A tyrosine, set beside an isoleucine on a helix rich in acidic side chains, is the most distinctive residue of the site studied here. It belongs to the target, a SUF system NifU family Fe-S cluster assembly protein from a Candidatus Woesearchaeota archaeon, against which a 63-residue minibinder was varied. All structures and outcomes below were predicted by a structural model and have not been verified by experiment.

Target sequence: MKTETIKESIDPNQIGEGPLTEEQQIYKENILDHYRNPHHKGTLSNATFTHTEHNPLCGDVITMHLMIKNNQITDVKFDGHGCTISQASASMLTDKLQEMTLDKIKKITRDEIMEMIGVPLGPVRSRCALLALRTVIKGLENLQ

Starting binder sequence: DEAEFLDDITPEERAALLAFMNRHFRKQFGEPPPGPATADLRAFPPEVLRLGRLYLRYRRRRQ

The predicted pose of the binder on its target:
């Protein structure tokens, strides 16, 4: 495996802002792993809800499928397309949501998503990172 | 098996993994892991174990 160059040209798919610490390199590898080998990517035909959100700045599209029983997640899938950050964040979020109650999901903060990502992001990439969570939250609001 | 990589680690690697995985857990969840997770690497959730495996791989490559 090759170490990436720290300061290259601006790239829409670049992972992390500026030089990464040793620990942040591990989080970068985790992002790449989720992007290349996404967890729970697909659809659920019998989902309790299916909801789609777009990030017009990057052209990212995330669809979340959630199966909910007794106010608790029993299955989750994501689908869509977009940059490395949006896809990896969706993949990580599907792991995080497993067996979580709806009350707990509604309390997931922006800071928790940014800690899940683990590398510093600028404003544009932060929106990519938050797209999957926004999709889940908006979908839950539609169930009202 | 997400914990299988732990079968073949040195005492120094175990200490480094424990420190890293506790730091990650605190970052992601805002609190320390309950009970044995602070002392028992196998008790961490699967997503934390996956990150620990990547950490170990990264450290071994640098040696």
């Amino acid at each position: 495996m090759k170490t990436e160059t720290i300061k290259e040209s601006i790239d829409p798919n670049q992972i992390g802002e500026g030089p990464l610490t040793e620990e942040q390199q591990i989080y970068k590898e985790n992002i790449l792993d989720h992007y290349r080998n996404p967890h729970h990517k697909g659809t659920l035909s019998n989902a309790t809800f299916t909801h789609t959100e777009h990030n017009p700045l990057c052209g990212d599209v995330i669809t979340m499928h959630l199966m909910i029983k007794n106010n608790q997640i029993t299955d989750v899938k994501f689908d869509g397309h977009g940059c490395t950050i949006s896809q990896a964040s969706a993949s990580m979020l599907t792991d995080k949501l497993q067996e979580m109650t709806l009350d707990k999901i509604k309390k997931i903060t922006r800071d928790e998503i940014m800690e899940m990502i683990g590398v510093p992001l600028g404003p544009v990439r932060s929106r990519c990172a938050l797209l999957a969570l926004r999709t889940v939250i908006k979908g839950l609001e539609n169930l009202q | 098996d997400e914990a299988e990589f732990l079968d073949d680690i040195t005492p120094e690697e175990r200490a480094a993994l424990l420190a890293f995985m506790n730091r990650h857990f605190r970052k992601q969840f805002g609190e320390p892991p309950p009970g044995p997770a602070t002392a028992d690497l196998r008790a961490f959730p699967p997503e934390v174990l996956r990150l620990g495996r990547l950490y170990l791989r990264y450290r071994r490559r640098r040696q």

Two binder helices formed the starting interface. From the first, Phe20, Arg23, His24 and Lys27 together engaged target Glu23, Ile26, Tyr27 and Glu115. From the second, Leu51, Leu54, Tyr55, Tyr58 and Arg62 lay along the target between Glu22 and Asn30, while Arg50 reached target His39 and Asp95. A script chose the substitutions, all in the binder, and each variant was compared with the parent sequence, meaning the best design at that point.

## Variant 1

F20V+K27S+R50I+Y58L was predicted to be deleterious, and the binder could not be placed reliably on the target. Binder Phe20 and Tyr58 had both rested against target Ile26, while binder Lys27 and Arg50 had formed salt bridges with target Glu23 and Asp95, respectively. Aromatic surface and positive charge were removed together, so their contributions could not be separated.

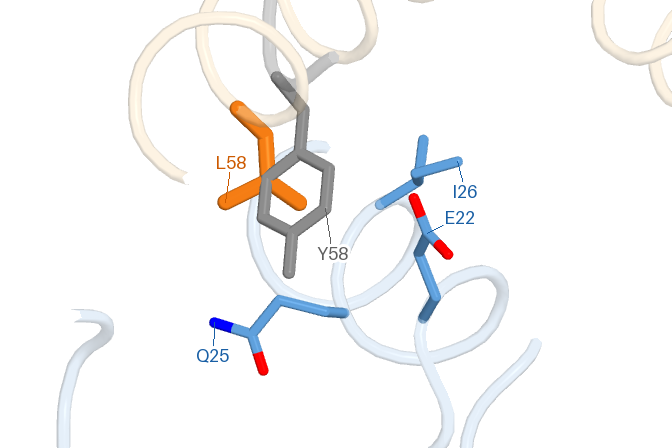
Y58L beside target Glu22, Gln25 and Ile26, with the old side chain in gray, the new one in orange and target residues in blue. Only one of the repeated predictions is pictured each time, with dashes for its possible hydrogen bonds; the description keeps to bonds found in a majority of the models.

## Variant 2

F20A+K27S+R61E came out behind in the prediction, with no dependable binding arrangement. Binder Arg61 had made no persistent contact, so the likelier causes were the shortened side chains at positions 20 and 27, which had served target Glu23, Ile26 and Glu115.

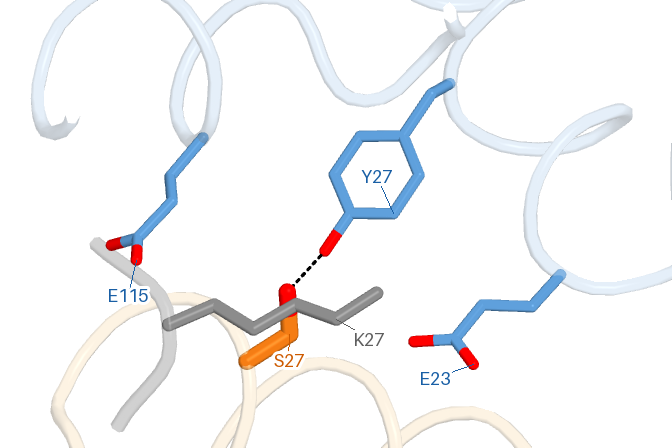
K27S with target Glu23, Tyr27 and Glu115.

## Variant 3

A37S was predicted to be neutral and was not retained. Neither alanine nor serine at this binder loop position made lasting contact with the target, leaving the added hydroxyl without a partner across the interface.

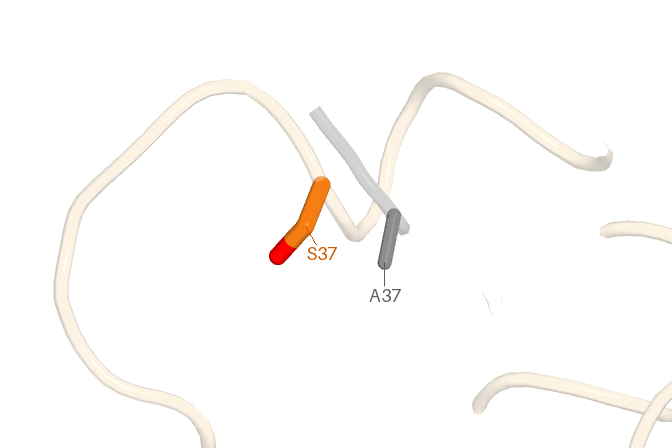
A37S, with no target residue near enough to be drawn.

## Variant 4

H24Q+K27R+P46R came out far ahead in the prediction and became the parent sequence. On the first binder helix, Gln24 preserved the histidine's packing and hydrogen bond with target Tyr27 and added a hydrogen bond to target Glu23. Binder Arg27 formed its salt bridge with target Glu115, where lysine had used Glu23, and also lay against target Tyr27. On the second helix, Arg46 only grazed target Asp95 and Gln98, and Leu51 lost contact with target Ile26.

A glutamine amide can link neighbouring polar groups, and arginine's flat guanidinium can cover a ring while pairing with a carboxylate. Both plausibly suited the surroundings of the tyrosine, although this variant isolated none of the substitutions.

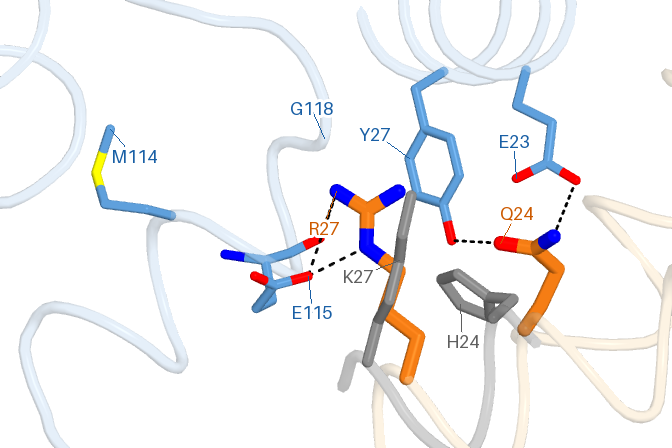
K27R+H24Q with target Glu23, Tyr27, Met114, Glu115 and Gly118.

## Variant 5

By the model, L54H was about as likely to bind as the parent sequence, which was kept. Histidine maintained the leucine's packing from the second helix against target Glu29 and Asn30 and extended it to Asp33, which also gained a salt bridge from binder Arg53. These additional contacts brought no evident advantage.

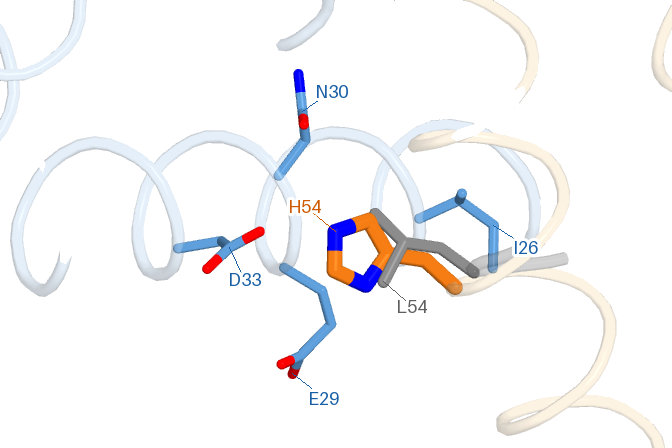
L54H with target Ile26, Glu29, Asn30 and Asp33.

## Variant 6

F20M was predicted to be strongly deleterious. The phenylalanine had lain against target Glu23, whereas methionine met target Ile26. Elsewhere, binder Arg27 gained a salt bridge to target Glu23, and binder Arg50 exchanged its bridge with target Asp95 for polar contacts with Asn30 and Asp33. Changes on both helices suggested that a flexible chain could not seat the binder as the rigid ring had.

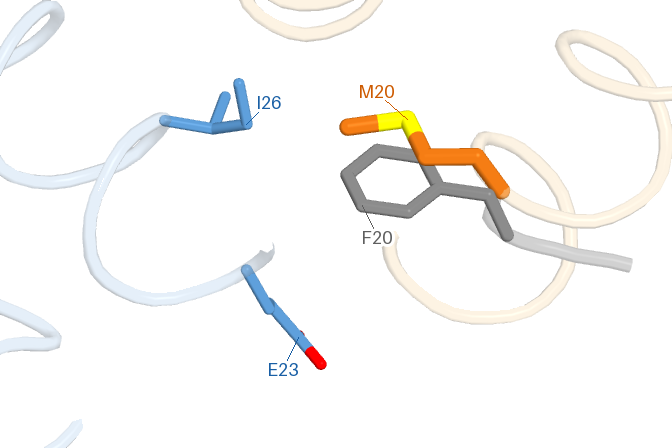
F20M with target Glu23 and Ile26.

## Variant 7

E47D was expected to give a weaker binder. On the second binder helix, Glu47 had just reached target Asp95 and Lys96, while aspartate held no regular contact. Since the charge was unchanged, shorter reach or aspartate's lower helix propensity may have been responsible.

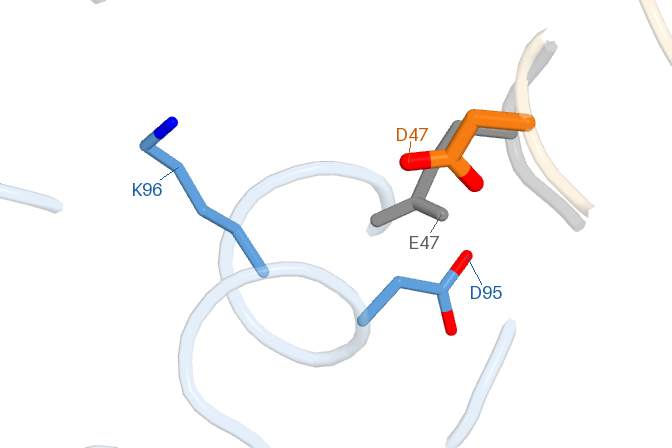
E47D with target Asp95 and Lys96.

## Variant 8

R27K+L51Q+L54P+Y58L fell far behind in the prediction and yielded no convincing complex. It removed the arginine serving target Tyr27 and Glu115, both leucines around target Asn30, and the ring against target Glu22 and Ile26. Proline, which lacks a backbone amide hydrogen, may also have disrupted the second binder helix.

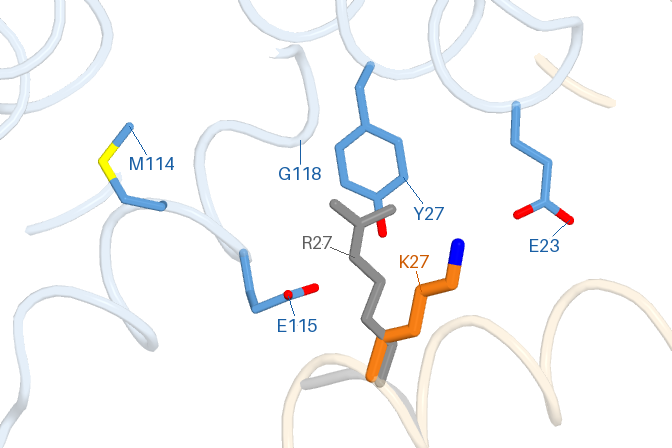
R27K, with the variant laid onto the earlier design's pose, near target Glu23, Tyr27 and Glu115.

## Variant 9

R50D was predicted to be beneficial and was carried forward. Binder Arg50 had packed against target His39 and formed a salt bridge with target Asp95; aspartate gave up both and placed a like charge near Asp95. However, binder Arg46, one helical turn away, now packed against target His39 and hydrogen-bonded to it. Replacing a neighbouring positive charge may have let Arg46 settle there, outweighing the apparent repulsion.

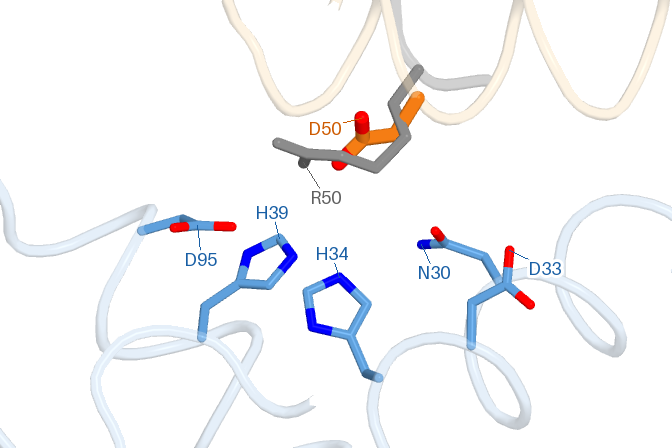
R50D with target Asn30, Asp33, His34, His39 and Asp95.

## Variant 10

R46Y+L51W+L54S was much less likely to bind, by the model, which found no reliable placement for it. The arginine that engaged target His39 was gone. Tryptophan may also have been too bulky for the leucine's place against target Tyr27 and Asn30, and serine too small to cover target Glu29 and Asn30.

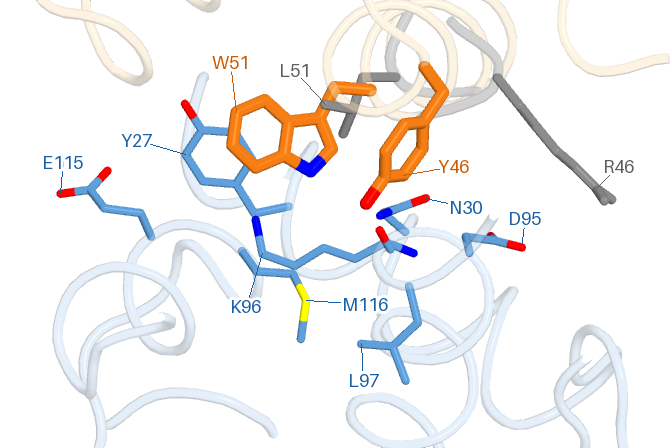
L51W+R46Y with target residues including Tyr27, Asn30, Asp95 and Lys96.

## Variant 11

R46L+L51M+Y58R came out behind in the prediction. Binder Leu46 lay against target Asp95 in place of the arginine's contacts with His39, Met51 added target Ile26 to the leucine's partners, and Arg58 formed salt bridges with target Glu22 and Glu29. Binder Phe20 also shifted from target Glu23 to Ile26. The new charge pairs apparently did not compensate for the losses, which included the His39 hydrogen bond and the ring at binder position 58.

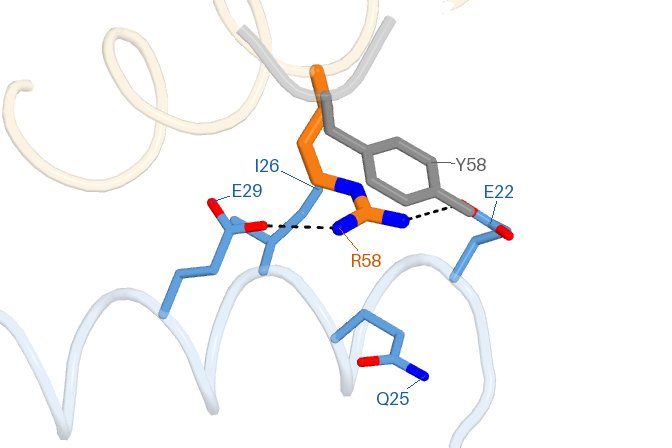
Y58R with target Glu22, Gln25, Ile26 and Glu29.

## Variant 12

E47L+D50W+Y55R was expected to be a much weaker binder, and its position on the target was uncertain. Hydrophobic side chains replaced the acidic pair near target Asp95, while a charged one replaced the tyrosine against target Ile26. Either could have mismatched the polarity of the opposing surface.

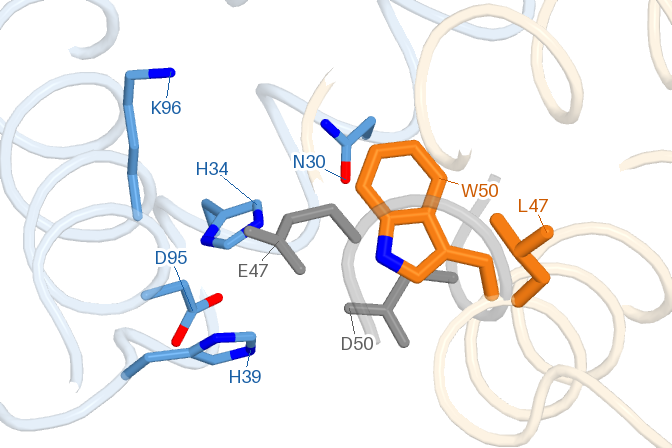
D50W+E47L with target Asn30, His34, His39, Asp95 and Lys96.

## Variant 13

E47A+D50F+L54I was predicted to be strongly deleterious. Binder Ala47 no longer reached target Asp95, Ile54 added packing against target Ile26, and Phe50 lay against target His39, which lost its hydrogen bond from binder Arg46. Other gains, including a salt bridge from binder Arg62 to target Glu22, did not rescue the variant. As with the original arginine, a large residue at position 50 may have competed with Arg46 for the histidine.

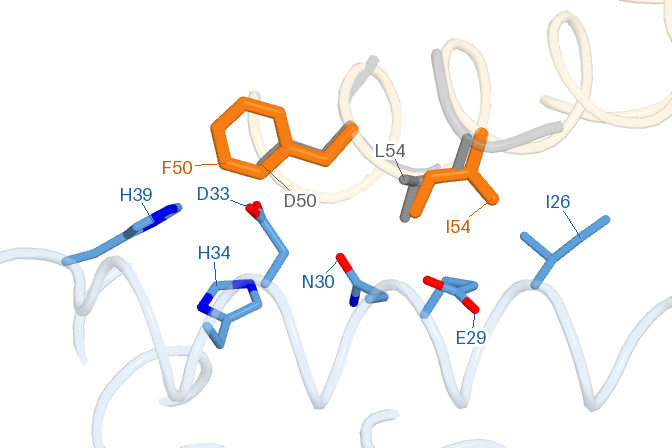
L54I+D50F with target residues including Ile26, Glu29, Asn30 and His39.

## Variant 14

R27E made binding less likely, by the model. The arginine's packing against target Tyr27 and salt bridge with Glu115 gave way to a carboxylate close to target Glu23 and Glu115, and binder Phe20 lost its contact with Glu23. Unlike the charge reversal at position 50, this one brought no compensating contact, so repulsion and lost packing probably went unopposed.

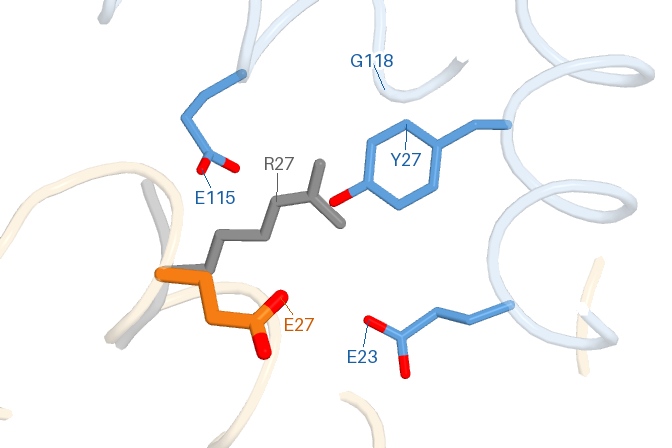
R27E with target Glu23, Tyr27, Glu115 and Gly118.

## Variant 15

R23Y+R46F+E47Y came out far behind in the prediction, without a well-defined complex. Binder Arg23 had paired with target Glu23, Arg46 had hydrogen-bonded to target His39, and Glu47 had touched target Asp95. Aromatic rings were probably poor replacements at these polar contacts, though the cost of each remained unknown.

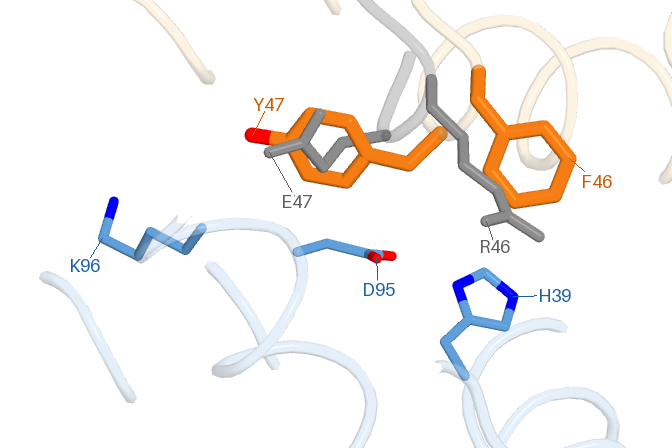
E47Y+R46F with target His39, Asp95 and Lys96.

## Variant 16

For Q24M+R27K+Q28M+Y58F, the model predicted a much weaker binder. Both binder glutamines had hydrogen-bonded to target Tyr27; Met24 merely packed against target Glu23 and Tyr27, and Met28 had no lasting contact. Binder Lys27 turned from target Tyr27 and Glu115 to Glu23, while Phe58 stayed on target Ile26 but exchanged Glu22 for Gln25 and Glu29. Dismantling the network around the target tyrosine was a plausible cause, though it was not tested separately.

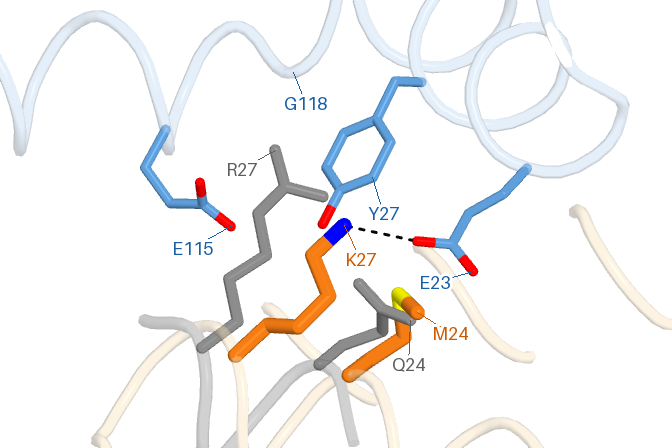
R27K+Q24M with target Glu23, Tyr27, Glu115 and Gly118.

## Variant 17

Q28L+P33A+L54H+R57E was predicted to be beneficial and became the parent sequence. Binder Leu28 traded a hydrogen bond to target Tyr27 for glancing contact with Tyr27, Glu115 and Met116, but binder Arg27 now hydrogen-bonded to that tyrosine. Binder His54 kept the packing against target Glu29 and Asn30 and added packing and a hydrogen bond with Asp33, while binder Phe20 regained target Ile26.

Binder loop position 33 remained out of contact, and Glu57 lost the arginine's marginal contact with target Glu29 and Asp33. Because L54H alone had been neutral in an earlier parent sequence, the gain could not be assigned to the histidine and belonged to the combination.

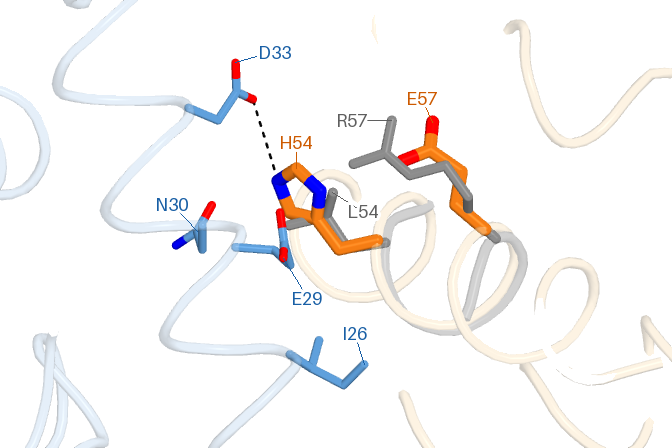
L54H+R57E with target Ile26, Glu29, Asn30 and Asp33.

## Variant 18

F20V left the design far less likely to bind, by the model. Phenylalanine had spanned target Glu23 and Ile26, whereas valine held neither, and binder Tyr58 also lost contact with Ile26. Together with F20M, this suggested that the position required the size and shape of the ring as well as its hydrophobicity.

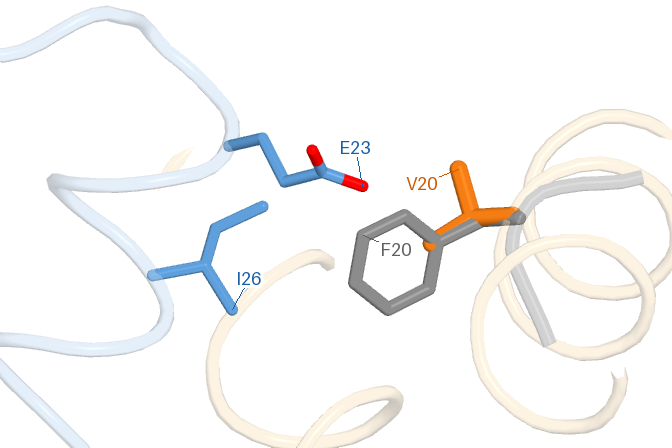
F20V with target Glu23 and Ile26.

## The resulting interface

The best design overall was variant 17, which carried H24Q+K27R+Q28L+P33A+P46R+R50D+L54H+R57E relative to the start. It came out far ahead of the starting design in the prediction, and its interface was modelled with confidence.

Final binder sequence: DEAEFLDDITPEERAALLAFMNRQFRRLFGEPAPGPATADLRAFPREVLDLGRHYLEYRRRRQ

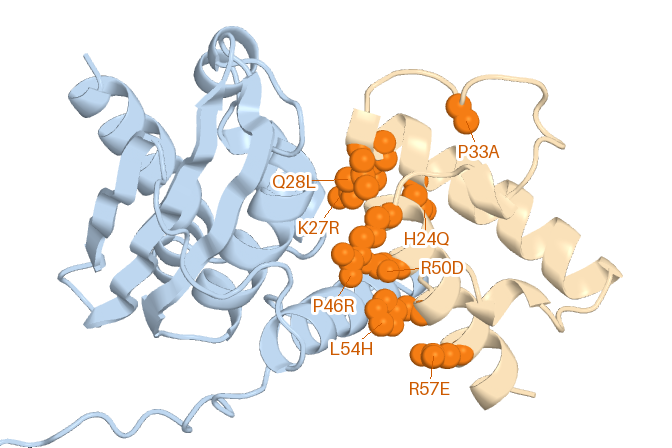
The whole final complex, with the target in pale blue, the binder in pale orange and side chains that differ from the start as orange spheres.

On the first binder helix, the predictions favored phenylalanine at position 20, covering target Glu23 and Ile26, next to a polar network around target Tyr27. That network comprised binder Gln24, which linked target Glu23 and Tyr27, and binder Arg27, which engaged the tyrosine and both the side chain and backbone of target Glu115. Binder Arg23 added a salt bridge to target Glu23. Single substitutions supported Phe20 and Arg27, whereas the evidence for the others came from combinations.

On the second helix, the predictions favored Arg46 against target His39, the small Asp50 over arginine beside it, and Glu47 with enough length to reach target Asp95. Binder Leu51 covered target Tyr27 and Asn30, and binder Tyr55 and Tyr58 covered target Ile26, although these positions were varied only in combination. Position 54 accepted leucine or histidine, the latter joining binder Arg53 at target Asp33.

The model disfavored methionine or valine at binder position 20, negative charge at 27 and a shorter side chain at 47. It also disfavored combinations that placed hydrophobic residues at 46, 47 or 50, introduced proline into the second helix, or stripped target Tyr27 of its hydrogen bonds. Overall, the predictions favored preserving the aromatic packing at target Ile26 and the polar contacts at target Tyr27 and His39 over adding salt bridges elsewhere.